# Mutating a helical minibinder against a Lampropedia HMA domain

The site on this HMA domain-containing protein from Lampropedia posed a mixed chemical problem. Cysteines, a histidine and small residues lay beside charged side chains and exposed backbone, so a binder had to fit closely while also satisfying polar groups. All structures and binding effects here were computed, not measured, and may be mistaken.

Target sequence: MSKTIKVQGMTCEHCVNAVQKAILKLDNTAKVNVDLKTGLVSVDTMQPRETLIAAVKDAGYEATAP

Starting binder, 79 residues: NPLTPGEEREHRRALERILRIFTRLAERAGMPAREIRAGRRRLEAVVEVMVEEGDSLEAVRRVFLRMVRIDIESFLRRN

Here is the predicted structure of the unmutated complex.
Amino acid sequence: MSKTIKVQGMTCEHCVNAVQKAILKLDNTAKVNVDLKTGLVSVDTMQPRETLIAAVKDAGYEATAP
Amino acid sequence: NPLTPGEEREHRRALERILRIFTRLAERAGMPAREIRAGRRRLEAVVEVMVEEGDSLEAVRRVFLRMVRIDIESFLRRN
Repeated sequence: MSKTIKVQGMTCEHCVNAVQKAILKLDNTAKVNVDLKTGLVSVDTMQPRETLIAAVKDAGYEATAP
Repeated sequence: NPLTPGEEREHRRALERILRIFTRLAERAGMPAREIRAGRRRLEAVVEVMVEEGDSLEAVRRVFLRMVRIDIESFLRRN
């Protein structure tokens, strides 16, 4: 249920919101938690990690498995 | 408060201007096309958020210029 990805380039609050929005477009019931210090984004969702990574990359942010 | 259609148009024009500035600076810095496209997507994604939040045009301009500066400086530092 909870999946974690590493996201690079979140330099401000609006950037964090953009990443969160990209994930919520996939699953509007997801719970998203962002740790700016580490770049780790934890998502409570049934979506595959690879789908989360693709959505975040489409928003312009590099993303990988942790 | 939601932006009026006129305000949204102004934000879109600001985005178009900053995308041109970013692209020109990034090309002069030698940034690969893939990275330029990613930077443009980040600017677009942020403006979408700021429009939905009803942020002022001045706030949008400030955030855009900061994002462009950070992206270019980060690239130059790596290369």

In the starting model, the binder's second helix ran along the target from Gly60 and Tyr61, past His14 and Cys15, to Lys21 and Lys25. Its third helix reached the target's Thr11 and Cys15. Each candidate was made from the current lead, initially this design, and compared with it.

## R41L and V46I

For binding to the target, R41L with V46I was predicted to be very harmful. On helix 2, Leu41 still lay against the target's Gly60, and Ile46 still met its His14 and Cys15. The binder's Ile70, however, lost the target's Thr11. The extra bulk at 46 may have displaced helix 3, although removing the charge at 41 could also have mattered.

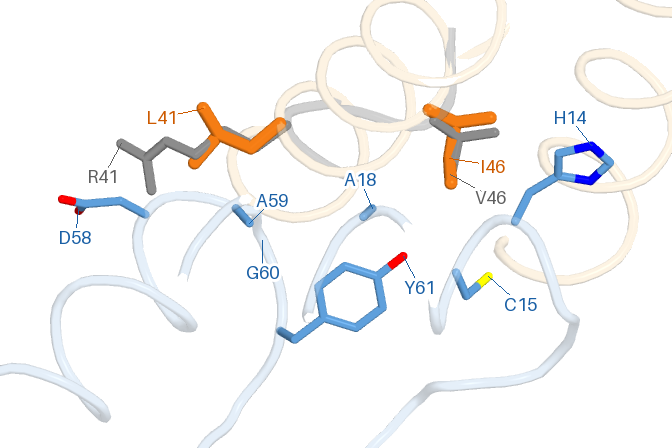
V46I and R41L near target His14, Cys15 and Gly60, with old side chains gray, new ones orange and target residues blue. These views use one predicted model apiece and draw its polar contacts as dashes; the text follows the consensus of the predictions, so the two can differ.

## V46K and E48Q

Following V46K and E48Q, the binder was expected to bind much more weakly. No reliable complex emerged. Val46 had rested on the target's His14 and Cys15, where a lysine charge would probably be poorly accommodated. Neutral glutamine could not reproduce Glu48's salt bridges to the target's Lys21 and Lys25.

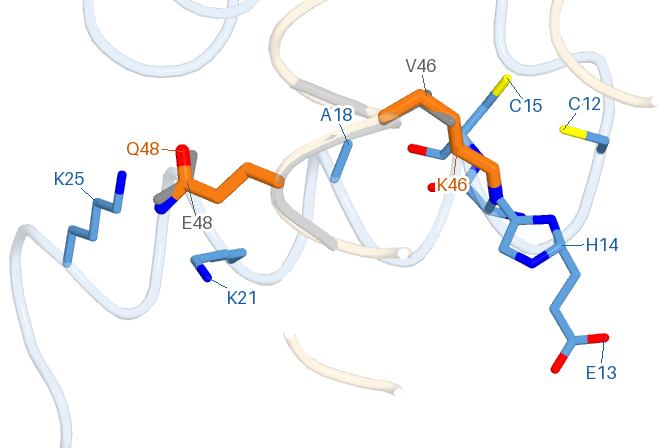
V46K and E48Q overlaid on the earlier pose, near target His14, Cys15, Lys21 and Lys25.

## R42Y and M67F

Due to R42Y and M67F, the modelled interaction was severely undermined. The binder's placement became uncertain. Arg42 had hydrogen-bonded to the target's Gly60 backbone while lying against Gly60 and Tyr61, and Met67 on helix 3 had covered the target's Cys15. Rigid aromatic rings perhaps could not follow these flexible side chains.

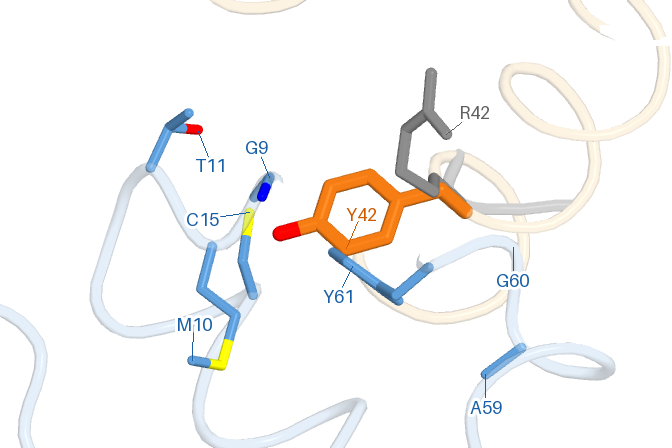
R42Y overlaid on the earlier pose, near target Gly60 and Tyr61.

## R42V and D55S

R42V with D55S was predicted to do great harm to binding, and gave no dependable arrangement. Valine lacks both the reach and the side-chain hydrogen-bond donors that Arg42 had offered the target's Gly60. Asp55, in a binder loop, had only grazed the target's His14, making the arginine the likelier loss.

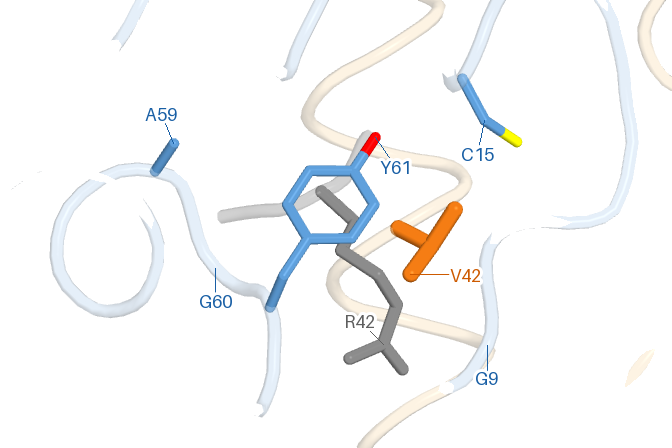
R42V near target Gly60 and Tyr61.

## E48D and M50N

After E48D and M50N, predicted binding was far weaker. The complex could not be modelled with confidence. Aspartate kept the charge at 48 but might have been too short to reach both Lys21 and Lys25 on the target. Asparagine also replaced the nonpolar surface that Met50 had set against the target's His14.

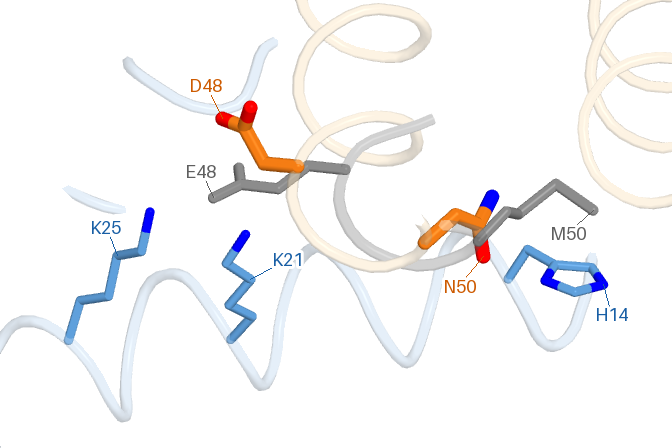
E48D and M50N near target His14, Lys21 and Lys25.

## A45I and V49R

With A45I and V49R, the computed interaction was badly undermined, leaving no convincing binding mode. On helix 2, Ala45 had skimmed the target's Ala18 and Ala59, while Val49 had sat against its Asn17 and Ala18. Larger residues probably crowded this close approach, and arginine would add positive charge near the target's Lys21.

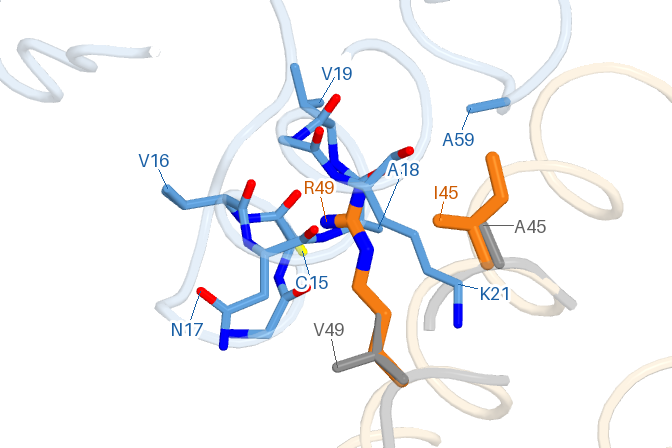
V49R and A45I overlaid on the earlier pose, near target Asn17, Ala18, Lys21 and Ala59.

## V46L and M67A

For predicted binding, V46L with M67A was highly damaging. No trustworthy placement was found. Binder residues Val46 and Met67 had both touched the target's Cys15 from different helices. Leucine changed the shape of one contact and alanine cut back the other, suggesting that nonpolar character alone was insufficient. The starting design remained the current lead.

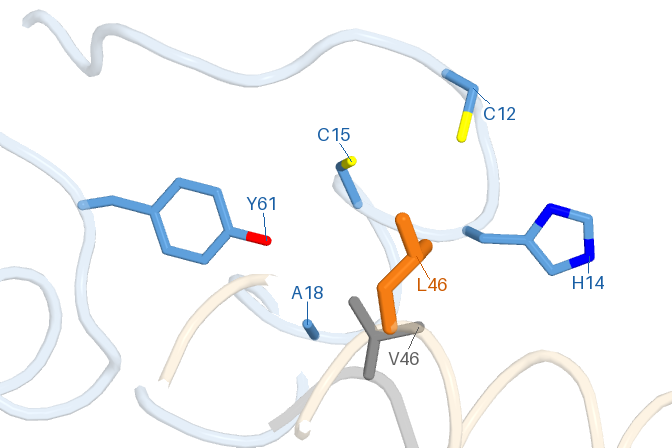
V46L near target His14 and Cys15.

## E8V and A59E

Following E8V and A59E, the binder was predicted to bind more strongly. Position 8, on helix 1, made no lasting target contact as either residue. On helix 3, the binder's Ala59 had also made none, whereas Glu59 brushed the target's His14. An acid could suit that imidazole, but so faint a contact hardly explained the gain. Both mutations were carried forward in the current lead.

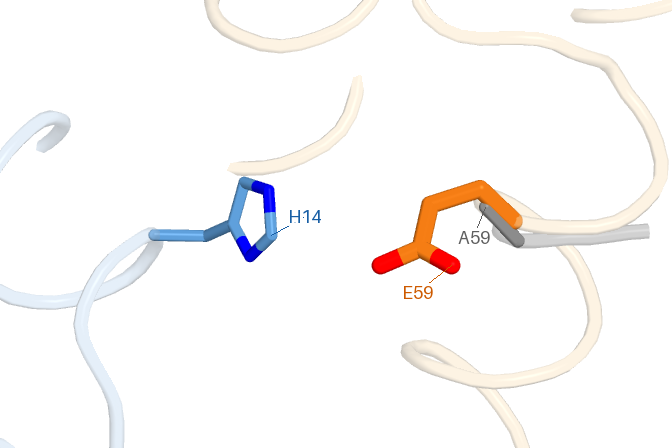
The binder's A59E near target His14.

## V49S and D55Q

Due to V49S and D55Q, the predicted interaction was undermined. Val49 had contacted the target's Asn17, Ala18 and Lys21. Ser49 gave up Asn17 but hydrogen-bonded to Lys21, while Gln55 lost the light touch on the target's His14.

The binder's Glu53 gained a salt bridge to Lys21, and its Val63 met His14. However, Glu48 lost its salt bridge and packing with Lys21, and Glu52 its packing there. The new contacts apparently did not repay these losses.

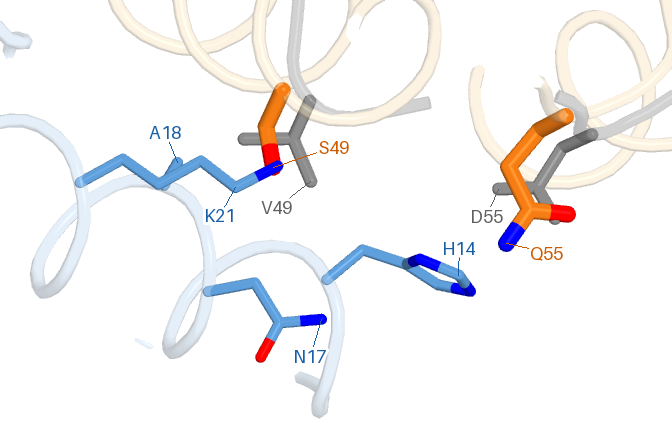
V49S and D55Q near target His14, Asn17, Ala18 and Lys21.

## R41Y and E48Q

For binding, R41Y with E48Q was computed to be very harmful. Arg41 had lightly touched the target from Lys57 to Gly60, and tyrosine kept all of that except Lys57. Gln48 made no persistent contact, forfeiting the salt bridges to the target's Lys21 and Lys25, and the binder's Glu52 no longer nestled against Lys21. Losing the charge at 48 seemed the likelier cause.

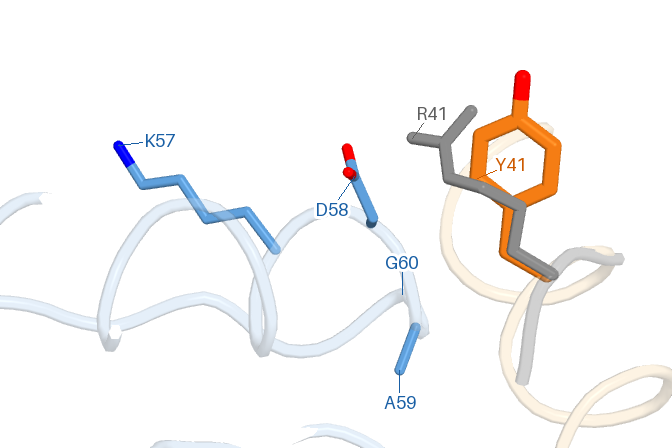
R41Y near target Lys57, Asp58, Ala59 and Gly60.

## E35T and R66E

Following E35T and R66E, the binder was expected to bind more weakly. Position 35, on helix 2, stayed clear of the target. Arg66 on helix 3 had grazed the target's Thr11 and Cys12, and Glu66 lost that contact. Glutamate cannot donate a hydrogen bond to the backbone as Arg66 did in the starting model, which may explain the decline.

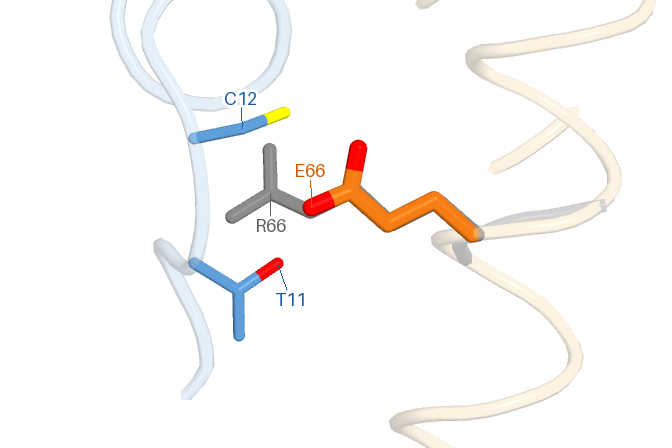
R66E near target Thr11 and Cys12.

## V46I and I70T

V46I and I70T greatly undermined the modelled interaction. Ile46 retained the target's His14 and Cys15, but the smaller, more polar Thr70 lost Ile70's contact with the target's Thr11. That contact had vanished in the earlier V46I candidate too, so the threonine could not be blamed alone.

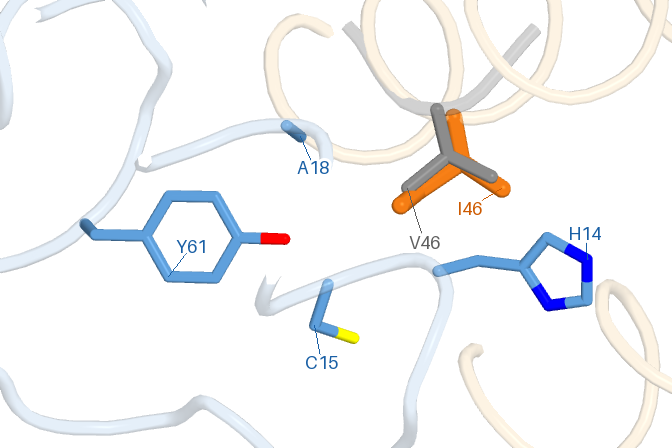
V46I near target His14 and Cys15.

## E48R and E59I

E48R with E59I was predicted to be severely harmful to binding. The binder found no well-defined position. Arginine would put a positive charge where Glu48 had paired with the target's Lys21 and Lys25, probably turning attraction into repulsion. Isoleucine also removed the binder's acid near the target's His14.

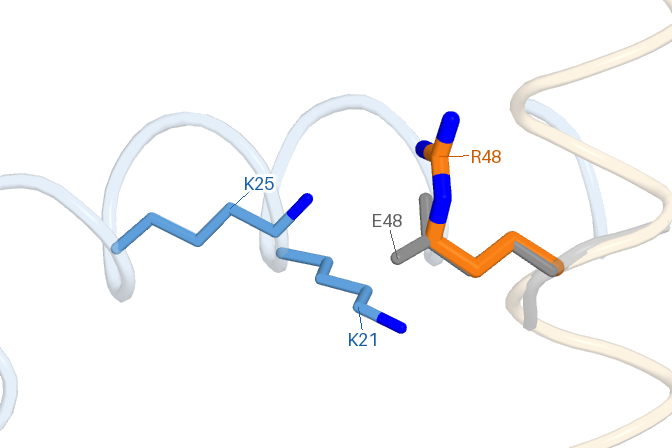
E48R overlaid on the earlier pose, near target Lys21 and Lys25.

## R42M and E52V

After R42M and E52V, expected binding was much weaker, and the complex was unresolved. Methionine is long and flexible, but cannot donate Arg42's hydrogen bond to the target's Gly60 backbone. Valine removed the acid through which Glu52 had paired with the target's Lys21. Polar anchors at both ends of the helix 2 contact were thus removed together.

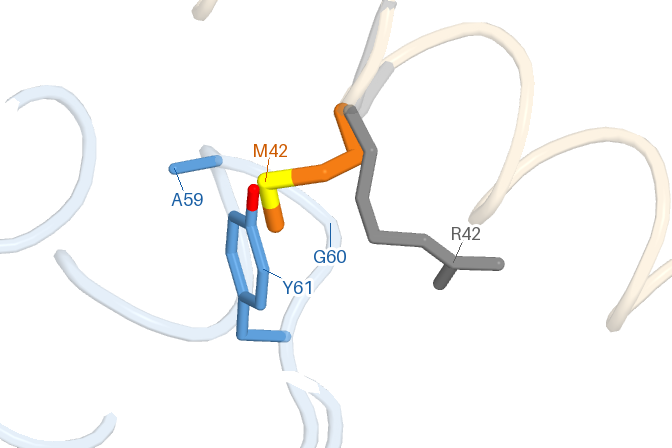
R42M overlaid on the earlier pose, near target Ala59, Gly60 and Tyr61.

## E48M and R66F

Due to E48M and R66F, the predicted interaction was heavily undermined. No credible docking remained. Methionine could mimic Glu48's length but not its attraction to the target's Lys21 and Lys25. Phenylalanine offered no hydrogen-bond donor where Arg66 had approached the target's Thr11 and Cys12.

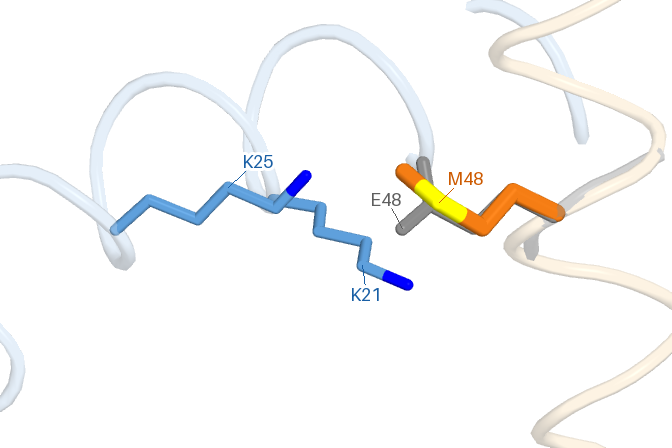
E48M overlaid on the earlier pose, near target Lys21 and Lys25.

## E52D and L65R

For binding to the target, E52D with L65R was predicted to be beneficial. Asp52 kept the salt bridge to the target's Lys21, though not Glu52's packing against it. Position 65, on helix 3, had no sustained target contact before or after. A shorter acid might pair at less cost in flexibility, but the contacts did not establish which mutation helped. Both entered the current lead.

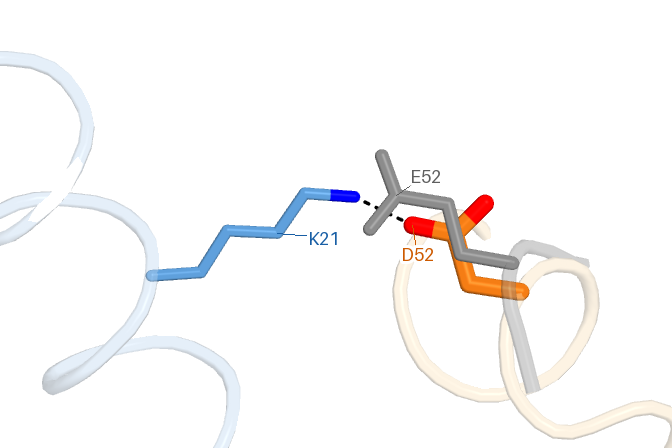
E52D near target Lys21.

## The resulting design

The best design carried E8V, E52D, A59E and L65R. It was predicted to bind far better than the start, with a confidently modelled interface.

Final sequence: NPLTPGEVREHRRALERILRIFTRLAERAGMPAREIRAGRRRLEAVVEVMVDEGDSLEEVRRVFRRMVRIDIESFLRRN

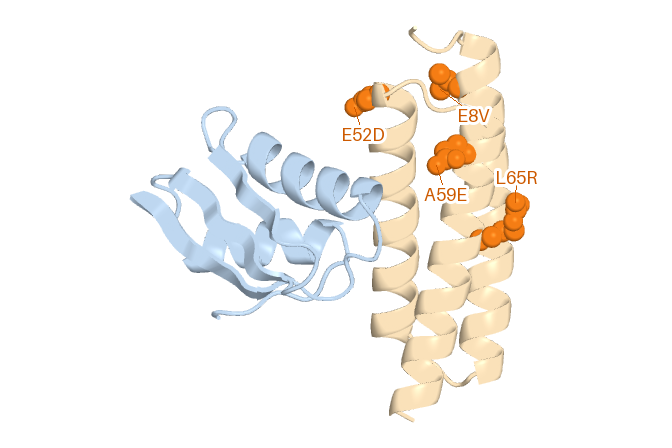
The final complex, with the target pale blue, the binder pale orange and side chains that differ from the start as orange spheres.

## What the target wants

Because mutations came in pairs, preferences at single positions remained inferences. The predictions favored acids facing the target's lysines: Glu48 for Lys21 and Lys25, and aspartate or glutamate at 52 for Lys21. They also favored arginines at binder positions 41, 42 and 66, which in the final model hydrogen-bonded to the target backbone at Asp58, Gly60 and Thr11, respectively.

In the middle, the predictions favored closely fitted nonpolar residues: Val46 against the target's His14 and Cys15, Val49 against its Asn17, Ala18 and Lys21, Met50 on its His14, Met67 on its Cys15 and Ile70 on its Thr11. Small Ala38 lay against the target's Gly60, while the binder's Glu53 and Asp55 hydrogen-bonded to the target's Asn17 and His14, respectively.

The changes to avoid, according to the predictions, were replacing Arg42 or Glu48, even with aspartate at 48, enlarging Val46, and putting polar or charged residues into the nonpolar contacts. Gains came with mutations at the rim of the interface or away from it, leaving this center intact.